# Designing a nanobody against a DUF1653 protein from Saccharospirillum

The surface covered by the nanobody was a patch of short strands and neighbouring loops on a DUF1653 domain-containing protein from Saccharospirillum. It mixed aromatic rings with charged side chains of both signs, offering opportunities for packing, hydrogen bonds and salt bridges. Every structure and every effect on binding described here was computed, and none was measured.

Target sequence: MGVSVAVVKPGIYQHFKGPTYRVIGLSRHSETEAPLVVYQCLYGDFDLWVRPLESFESQAEWEGEIVERFKWIQPLSEADWLALGKALASDSFSDSSNSEV

Starting nanobody sequence: QVQLVESGGGSAQPGGSLRLSCAVSGSTDFLAIMGWFRQAPGKQRELVARIRNSDGKINYADSVKGRFTISRDNGWNTVYLQSNSLKPEDSAVYYCNVELLRPGGDGSDDYWGQGTQVTVSS

Predicted structure:
Amino acid sequence: MGVSVAVVKPGIYQHFKGPTYRVIGLSRHSETEAPLVVYQCLYGDFDLWVRPLESFESQAEWEGEIVERFKWIQPLSEADWLALGKALASDSFSDSSNSEV
Amino acid sequence: QVQLVESGGGSAQPGGSLRLSCAVSGSTDFLAIMGWFRQAPGKQRELVARIRNSDGKINYADSVKGRFTISRDNGWNTVYLQSNSLKPEDSAVYYCNVELLRPGGDGSDDYWGQGTQVTVSS
Repeated sequence: MGVSVAVVKPGIYQHFKGPTYRVIGLSRHSETEAPLVVYQCLYGDFDLWVRPLESFESQAEWEGEIVERFKWIQPLSEADWLALGKALASDSFSDSSNSEV
Repeated sequence: QVQLVESGGGSAQPGGSLRLSCAVSGSTDFLAIMGWFRQAPGKQRELVARIRNSDGKINYADSVKGRFTISRDNGWNTVYLQSNSLKPEDSAVYYCNVELLRPGGDGSDDYWGQGTQVTVSS
């Protein structure tokens, strides 16, 4: 198999300050090729987002201890994948109430 | 965009009480921490009290333990500081502070109120 490939395990992750996310995996910025983690926030508007891999994998200090910034909790369930598919498949992103930049 | 509106500051006699309030509005981000800081002239801003919303853990500065009580409403829309047994040393501008996690989740965005003056006569 290949050598030394950056990977992000799909799953539910928890940020050390509490909230959780559905993490799909790794992508690349089309212009810079920077690696980006694709995820859905499980709070607020439940939007899909990307963030730099380096920031996703970083550690944090919390109350004097070094902790994982995002900790893998469990694999994505069938229901999780269905929810992600619906969010990705929607053709009404820009047709709802607001235009996004 | 988050708006923080503090109220309840003012003057007090030593041994008196004041109740500070901070109304928080305007965001769907995760509201992770709510708290109060203070700054006296010529001093650095210091923590007074904070609540971690995920588990309700509360921290107080040693200088206010047993005298001040932080609390919040059920909806996390308002955080309070009940300040009892006030001393001249408690005179400062008190700032409401919240930490929000953006949907991106990297780092906290700190938001601060304009501050409310507490003056305890000497």

Residues are numbered sequentially along each chain, without an antibody numbering scheme. All mutations were in the binder, and each mutant was made from, and compared with, the best design so far.

In the starting model, the binder's CDR1 loop rested against target Pro19, Tyr43 and Trp62, while CDR2 met Gly18, Trp62 and Glu63. CDR3 ran past target His15, Lys17, Tyr39, Trp49 and Arg51.

## The CDR1 and CDR2 side of the interface

The N53Q mutant scored about level with the starting design. Neither asparagine nor the slightly longer glutamine made a steady contact from this CDR2 position. Nearby, binder Arg52 gained a hydrogen bond to the backbone of target Phe16, while binder Phe30 and Leu101 lost packing on target Pro19 and His15, respectively. These changes may have cancelled out, and the starting design was retained.

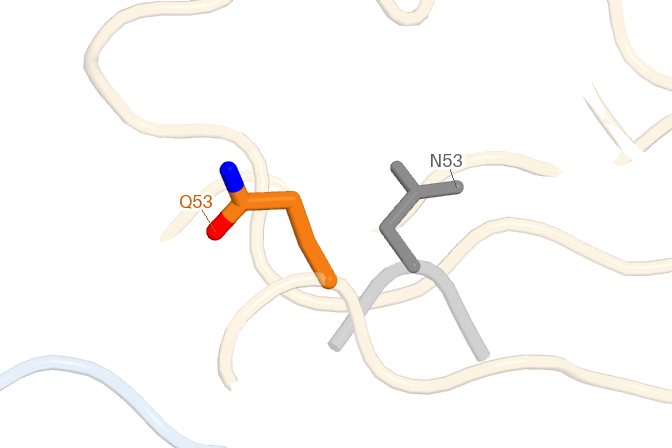
N53Q, with no target residue near enough to draw; close-ups show the old side chain in gray, the new one in orange and target residues in blue. Here and below, any dashes link polar atoms that lie close in one sampled model; only those that persist from model to model count as bonds in the text.

With D29G, the modelled interface improved greatly. Binder residue 29, in CDR1, only grazed target Tyr43 before and after, so direct contact did not explain the gain. Elsewhere, the backbone of binder Gly104 gained a hydrogen bond to Tyr43, and binder Asp106 lost its salt bridge to target Arg51. Glycine removes a charge and permits unusual backbone angles, either of which might have helped the loop settle. This mutant became the best design so far.

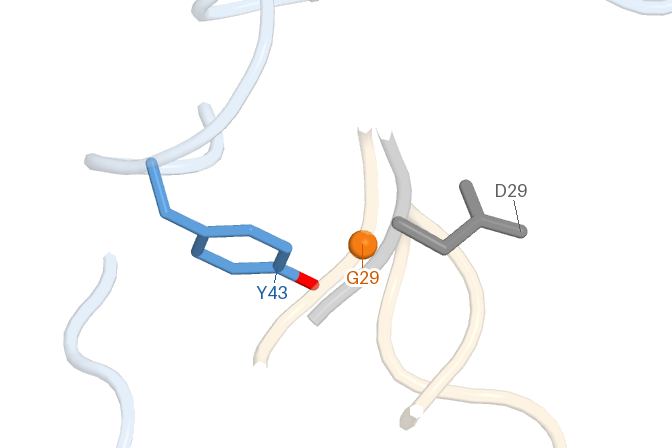
D29G beside target Tyr43.

The combination G29L+E99D+G105R scored far below that design and was discarded. The binder shifted on the target, and its Leu29 made no steady contact, although Asp99 kept the salt bridge that glutamate had formed with target Lys17. In CDR3, the backbone of Gly105 had hydrogen-bonded to target His15, Tyr21 and Arg51, whereas Arg105 packed against Trp49 instead. Replacing small, flexible residues with bulky ones may have disturbed the fit, but no single mutation could be blamed.

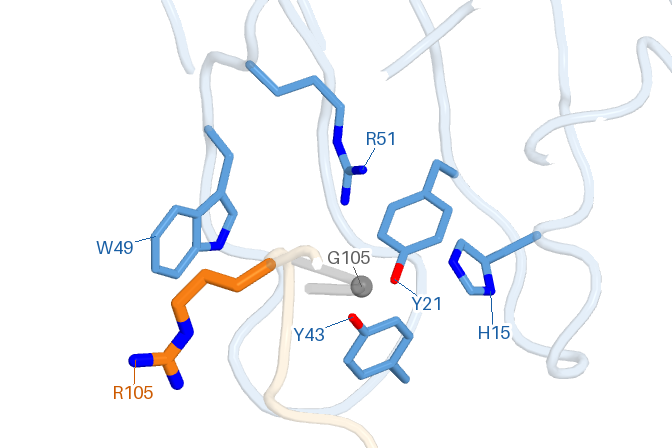
G105R among target His15, Tyr21, Tyr43, Trp49 and Arg51.

A32G caused the modelled interface to deteriorate sharply, and alanine was kept. The methyl group of this CDR1 residue had packed against target Lys17, a contact that glycine did not maintain. Backbone hydrogen bonds from binder Arg102 to target Tyr43 and from binder Gly105 to target Arg51 also disappeared. Lysine has a long nonpolar stem beneath its charge, and even a methyl group resting there may have steadied the surrounding loops.

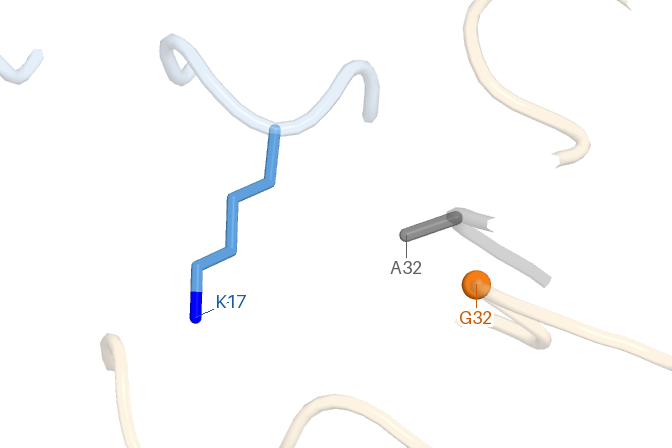
A32G next to target Lys17.

The R52D mutant also scored far below the best design so far. In CDR2, Arg52 had packed on target Trp62 and formed a salt bridge with Glu63. Aspartate held neither contact, and the binder moved, losing the packing of its Ile33 on Trp62 as well. A long, positive side chain suits an aromatic ring beside an acid, whereas a short, negative one probably lacked both the reach and the right charge. Arginine stayed.

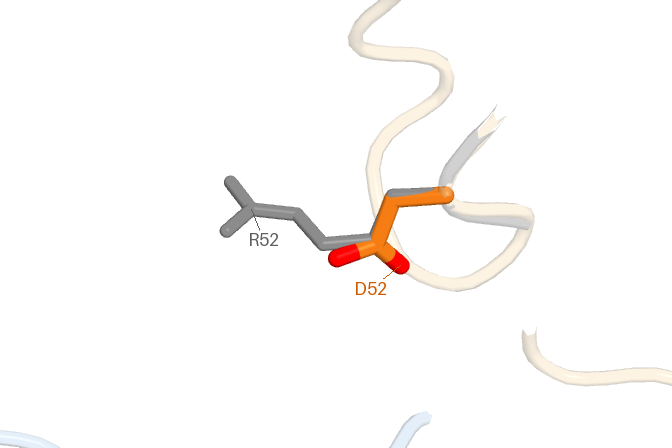
R52D, with the old binder laid onto the new pose and no target residue close enough to draw.

## Contacts around target Tyr43

G104E made the modelled interface deteriorate severely and was rejected. The backbone of Gly104, in CDR3, had hydrogen-bonded to target Tyr39, Tyr43 and Arg51. With glutamate there, the binder could no longer be placed reliably, so no new contacts could be assigned. Such a close approach by the main chain probably left little room for a side chain.

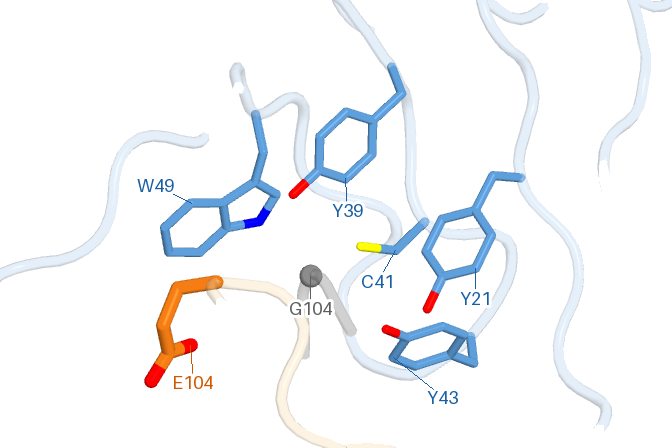
G104E with target Tyr21, Tyr39, Cys41, Tyr43 and Trp49.

R102K left the score essentially unchanged. Binder Arg102 had hydrogen-bonded to target Tyr43 through its backbone, while lysine only brushed that residue. The bond was apparently dispensable, and lysine preserved the flexibility and positive charge of this CDR3 position. With no gain, the mutation was not carried forward.

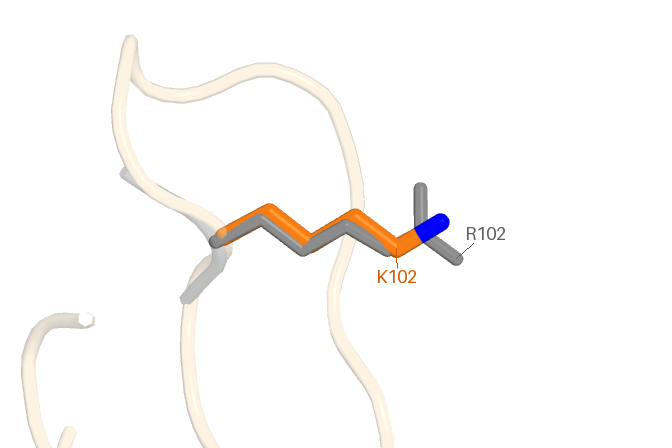
R102K, with no target residue within drawing distance.

The F30Y mutant scored far below the best design so far and was dropped. Tyrosine packed against target Gly18, Pro19 and Tyr43, just as phenylalanine had, so the contacts did not explain the loss. A hydroxyl at the far end of the ring might have been awkward to accommodate at this CDR1 site.

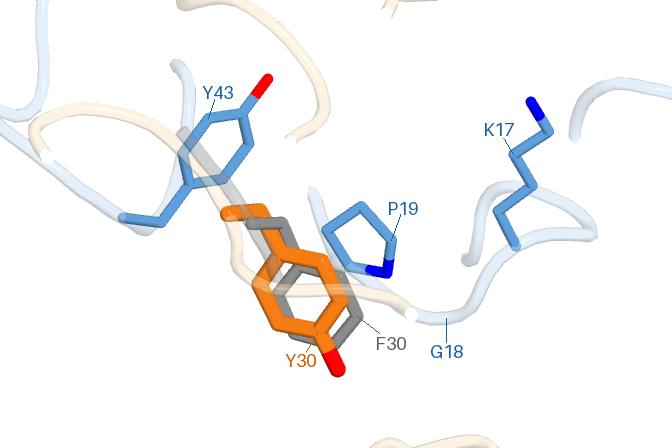
F30Y against target Lys17, Gly18, Pro19 and Tyr43.

## CDR2 and target Lys17, Trp62 and Glu63

With R50M, the modelled interface deteriorated markedly. Binder Arg50 had formed a salt bridge with target Glu63, and methionine, long but uncharged, found no steady partner. Binder Ala32 and Ile33 also lost their packing on target Lys17 and Trp62, respectively. The charge pair may therefore have helped hold neighbouring contacts in place, and arginine was retained.

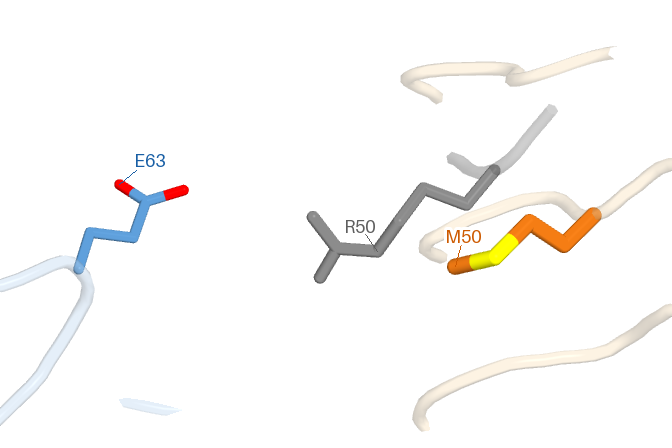
R50M near target Glu63.

N53Q, now made in the design carrying D29G, scored above it. Again, neither side chain touched the target steadily. Binder Thr28 gained packing on target Asp45, and binder Asp106 gained hydrogen bonds to target His15 and Lys17, while other contacts, including that of binder Ala32 with Lys17, were lost. The benefit was presumably indirect, and the contrast with the earlier neutral result suggested that it depended on the surrounding sequence. D29G+N53Q became the best design so far.

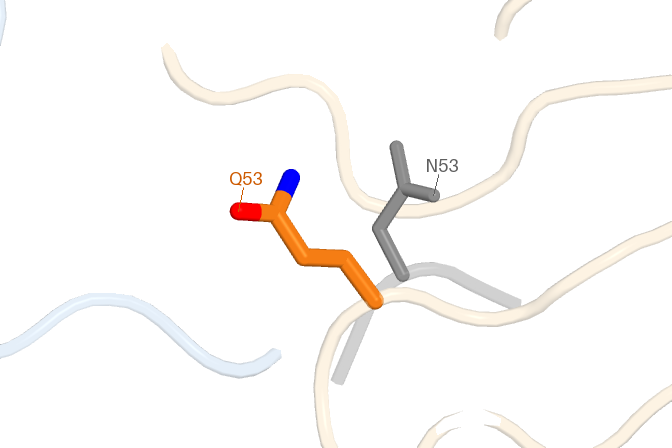
N53Q, with no target residue close enough to be shown.

The mutant S54V+E99L+S108D scored below this design and was set aside. Binder Val54 packed on target Lys17, Gly18 and Trp62, which serine had only skimmed. Leu99 gave up glutamate's salt bridge to Lys17, while Asp108 formed one in place of serine's hydrogen bond. Binder Asp106 meanwhile lost its bonds to target His15, Lys17 and Arg51. The new contacts apparently did not make up for those lost, though the mutations' separate effects were unknown.

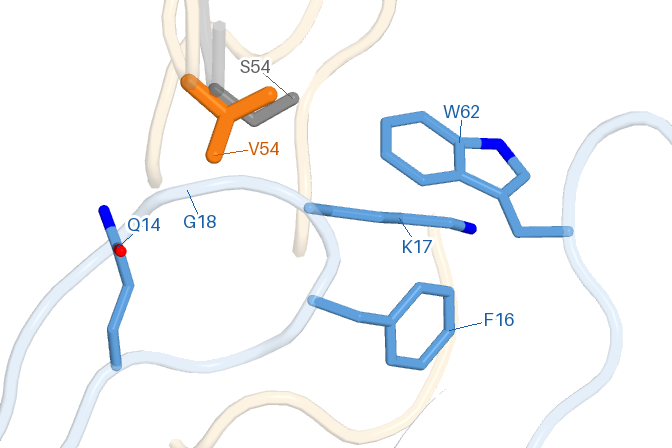
S54V with target Gln14, Phe16, Lys17, Gly18 and Trp62.

R50N scored far below the best design so far and was not kept. Asparagine lost the salt bridge to target Glu63 and made no steady contact, and binder Ile33 and Arg52 no longer packed on target Trp62. Since neither a nonpolar nor a neutral polar replacement had served, position 50 seemed to need a positive charge with enough reach.

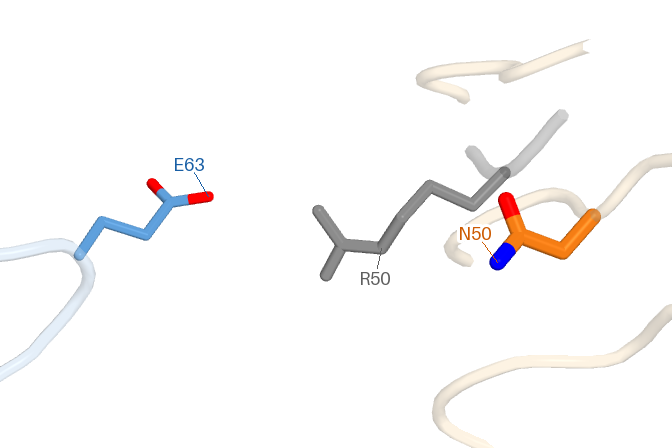
R50N near target Glu63.

## CDR1 and CDR3 along target Gly18, Pro19 and Tyr43

Under R102W, the modelled interface deteriorated greatly, so arginine remained. In this background binder Arg102 made only glancing contact with target Tyr43, as did tryptophan. Further away, binder Thr28 lost its packing on target Asp45, and binder Arg50 its salt bridge to Glu63. The local contacts offered no explanation, but because lysine had been tolerated, a flexible, positive side chain may have suited the loop better than a bulky ring.

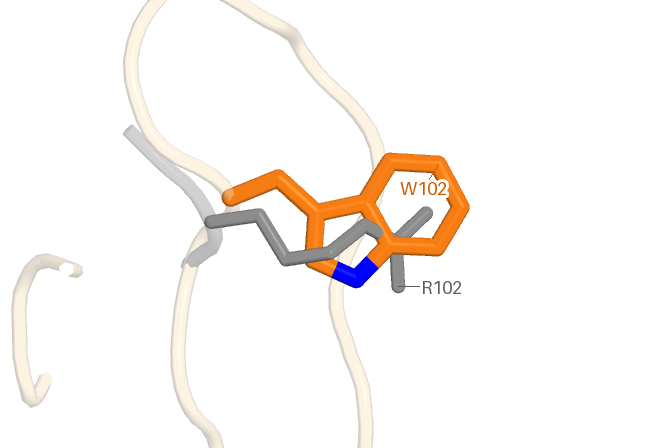
R102W, with no target residue near enough to draw.

G29V+F30M+G104L scored far below the best design so far and was abandoned. No dependable binding arrangement emerged to replace the packing of binder Phe30 on target Gly18, Pro19 and Tyr43, or the backbone bonds of Gly104 to target Tyr39 and Tyr43. The result resembled that of G104E, consistent with a lack of room at position 104, but the CDR1 mutations could also have contributed.

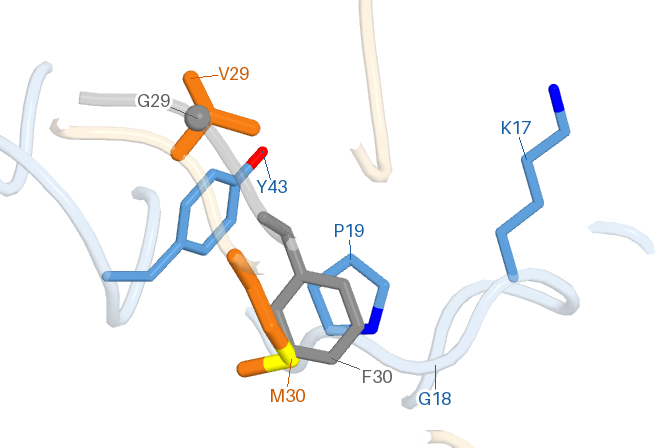
F30M and G29V, laid onto the earlier design's pose, with target Lys17, Gly18, Pro19 and Tyr43.

With F30D+R52Q+G105L, the modelled interface deteriorated sharply, and the mutant was discarded. The binder shifted, its Asp30 giving up phenylalanine's packing and merely grazing target Gly44. Gln52 left target Trp62 and Glu63 to pack on Lys17 and hydrogen-bond to its backbone, while Leu105 had only slight contact with target Arg51. The loss of the Arg52 contacts echoed R52D, although any of these mutations might have been responsible.

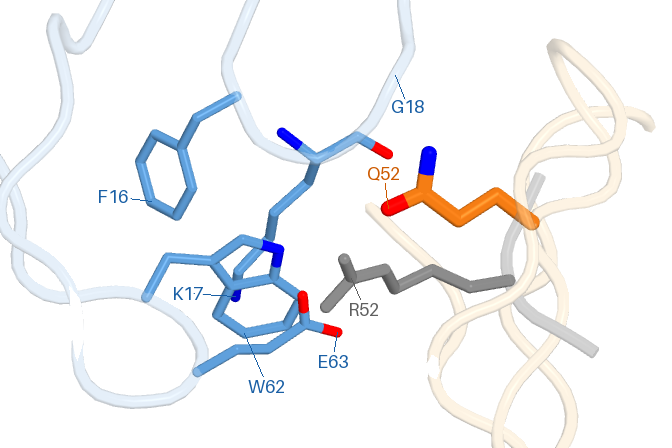
R52Q with target Phe16, Lys17, Gly18, Trp62 and Glu63.

The F30S+L31P+S108T mutant scored above the best design so far and replaced it. Binder Ser30 still packed on target Pro19 and Tyr43, though no longer on Gly18, and Pro31, like leucine before it, made no steady contact. Thr108 packed against target Lys17, where serine had formed a hydrogen bond. Binder Gln53 now lay against target Gly18 and Pro19, and Ala32 reached Trp62, while binder Glu99 lost its salt bridge to Lys17 and Arg52 its packing on Trp62. A smaller residue 30 and a stiffening proline may have let the loops fit together differently, but the gain belonged to the combination.

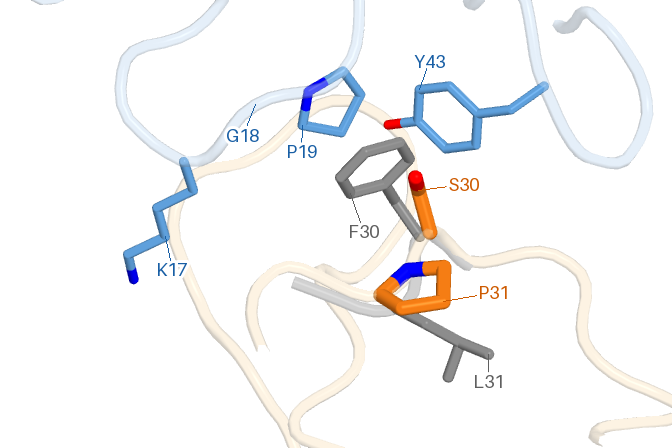
F30S and L31P beside target Lys17, Gly18, Pro19 and Tyr43.

## What the target surface asks of a binder

The best design overall carried D29G+F30S+L31P+N53Q+S108T. It scored far above the starting nanobody, and its interface was predicted with confidence.

Final nanobody sequence: QVQLVESGGGSAQPGGSLRLSCAVSGSTGSPAIMGWFRQAPGKQRELVARIRQSDGKINYADSVKGRFTISRDNGWNTVYLQSNSLKPEDSAVYYCNVELLRPGGDGTDDYWGQGTQVTVSS

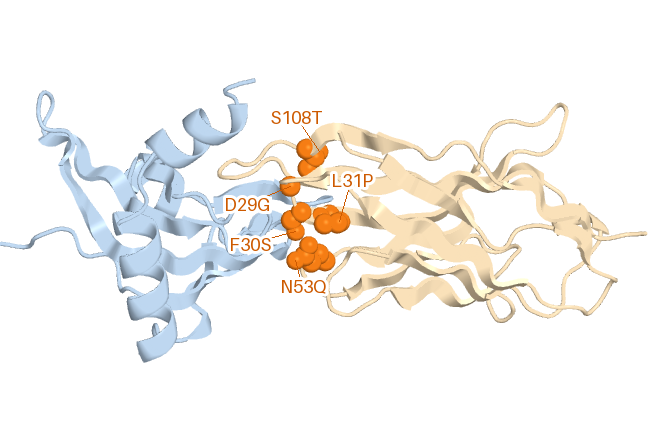
The whole final complex, with the target in pale blue, the binder in pale orange and side chains that differ from the start as orange spheres.

The predictions favored long, positive side chains at binder positions 50 and 52, where arginines paired with target Glu63. Beside them, binder Ala32 and Ile33 supplied nonpolar packing on target Trp62, with alanine also resting on Lys17. In CDR3, the models favored glycine at 104, whose backbone bonded to target Tyr39, Tyr43 and Arg51. Binder Leu101 packed on target His15, Lys17 and Pro19, Pro103 packed on Trp49, and the acidic Asp106 paired with Arg51 and Arg69, although these binder positions were never varied.

Toward target Gly18, Pro19 and Tyr43, the predictions favored glycine at binder position 29 and, with that glycine present, glutamine at 53. Ser30, Pro31 and Thr108 were favored as a set. The models argued against removing the positive charge at 50 or 52, trimming Ala32 to glycine, adding a side chain at 104, or placing tyrosine at 30 or tryptophan at 102. Bulky residues at 29 and 105 also looked unpromising, though they were tested only in combinations.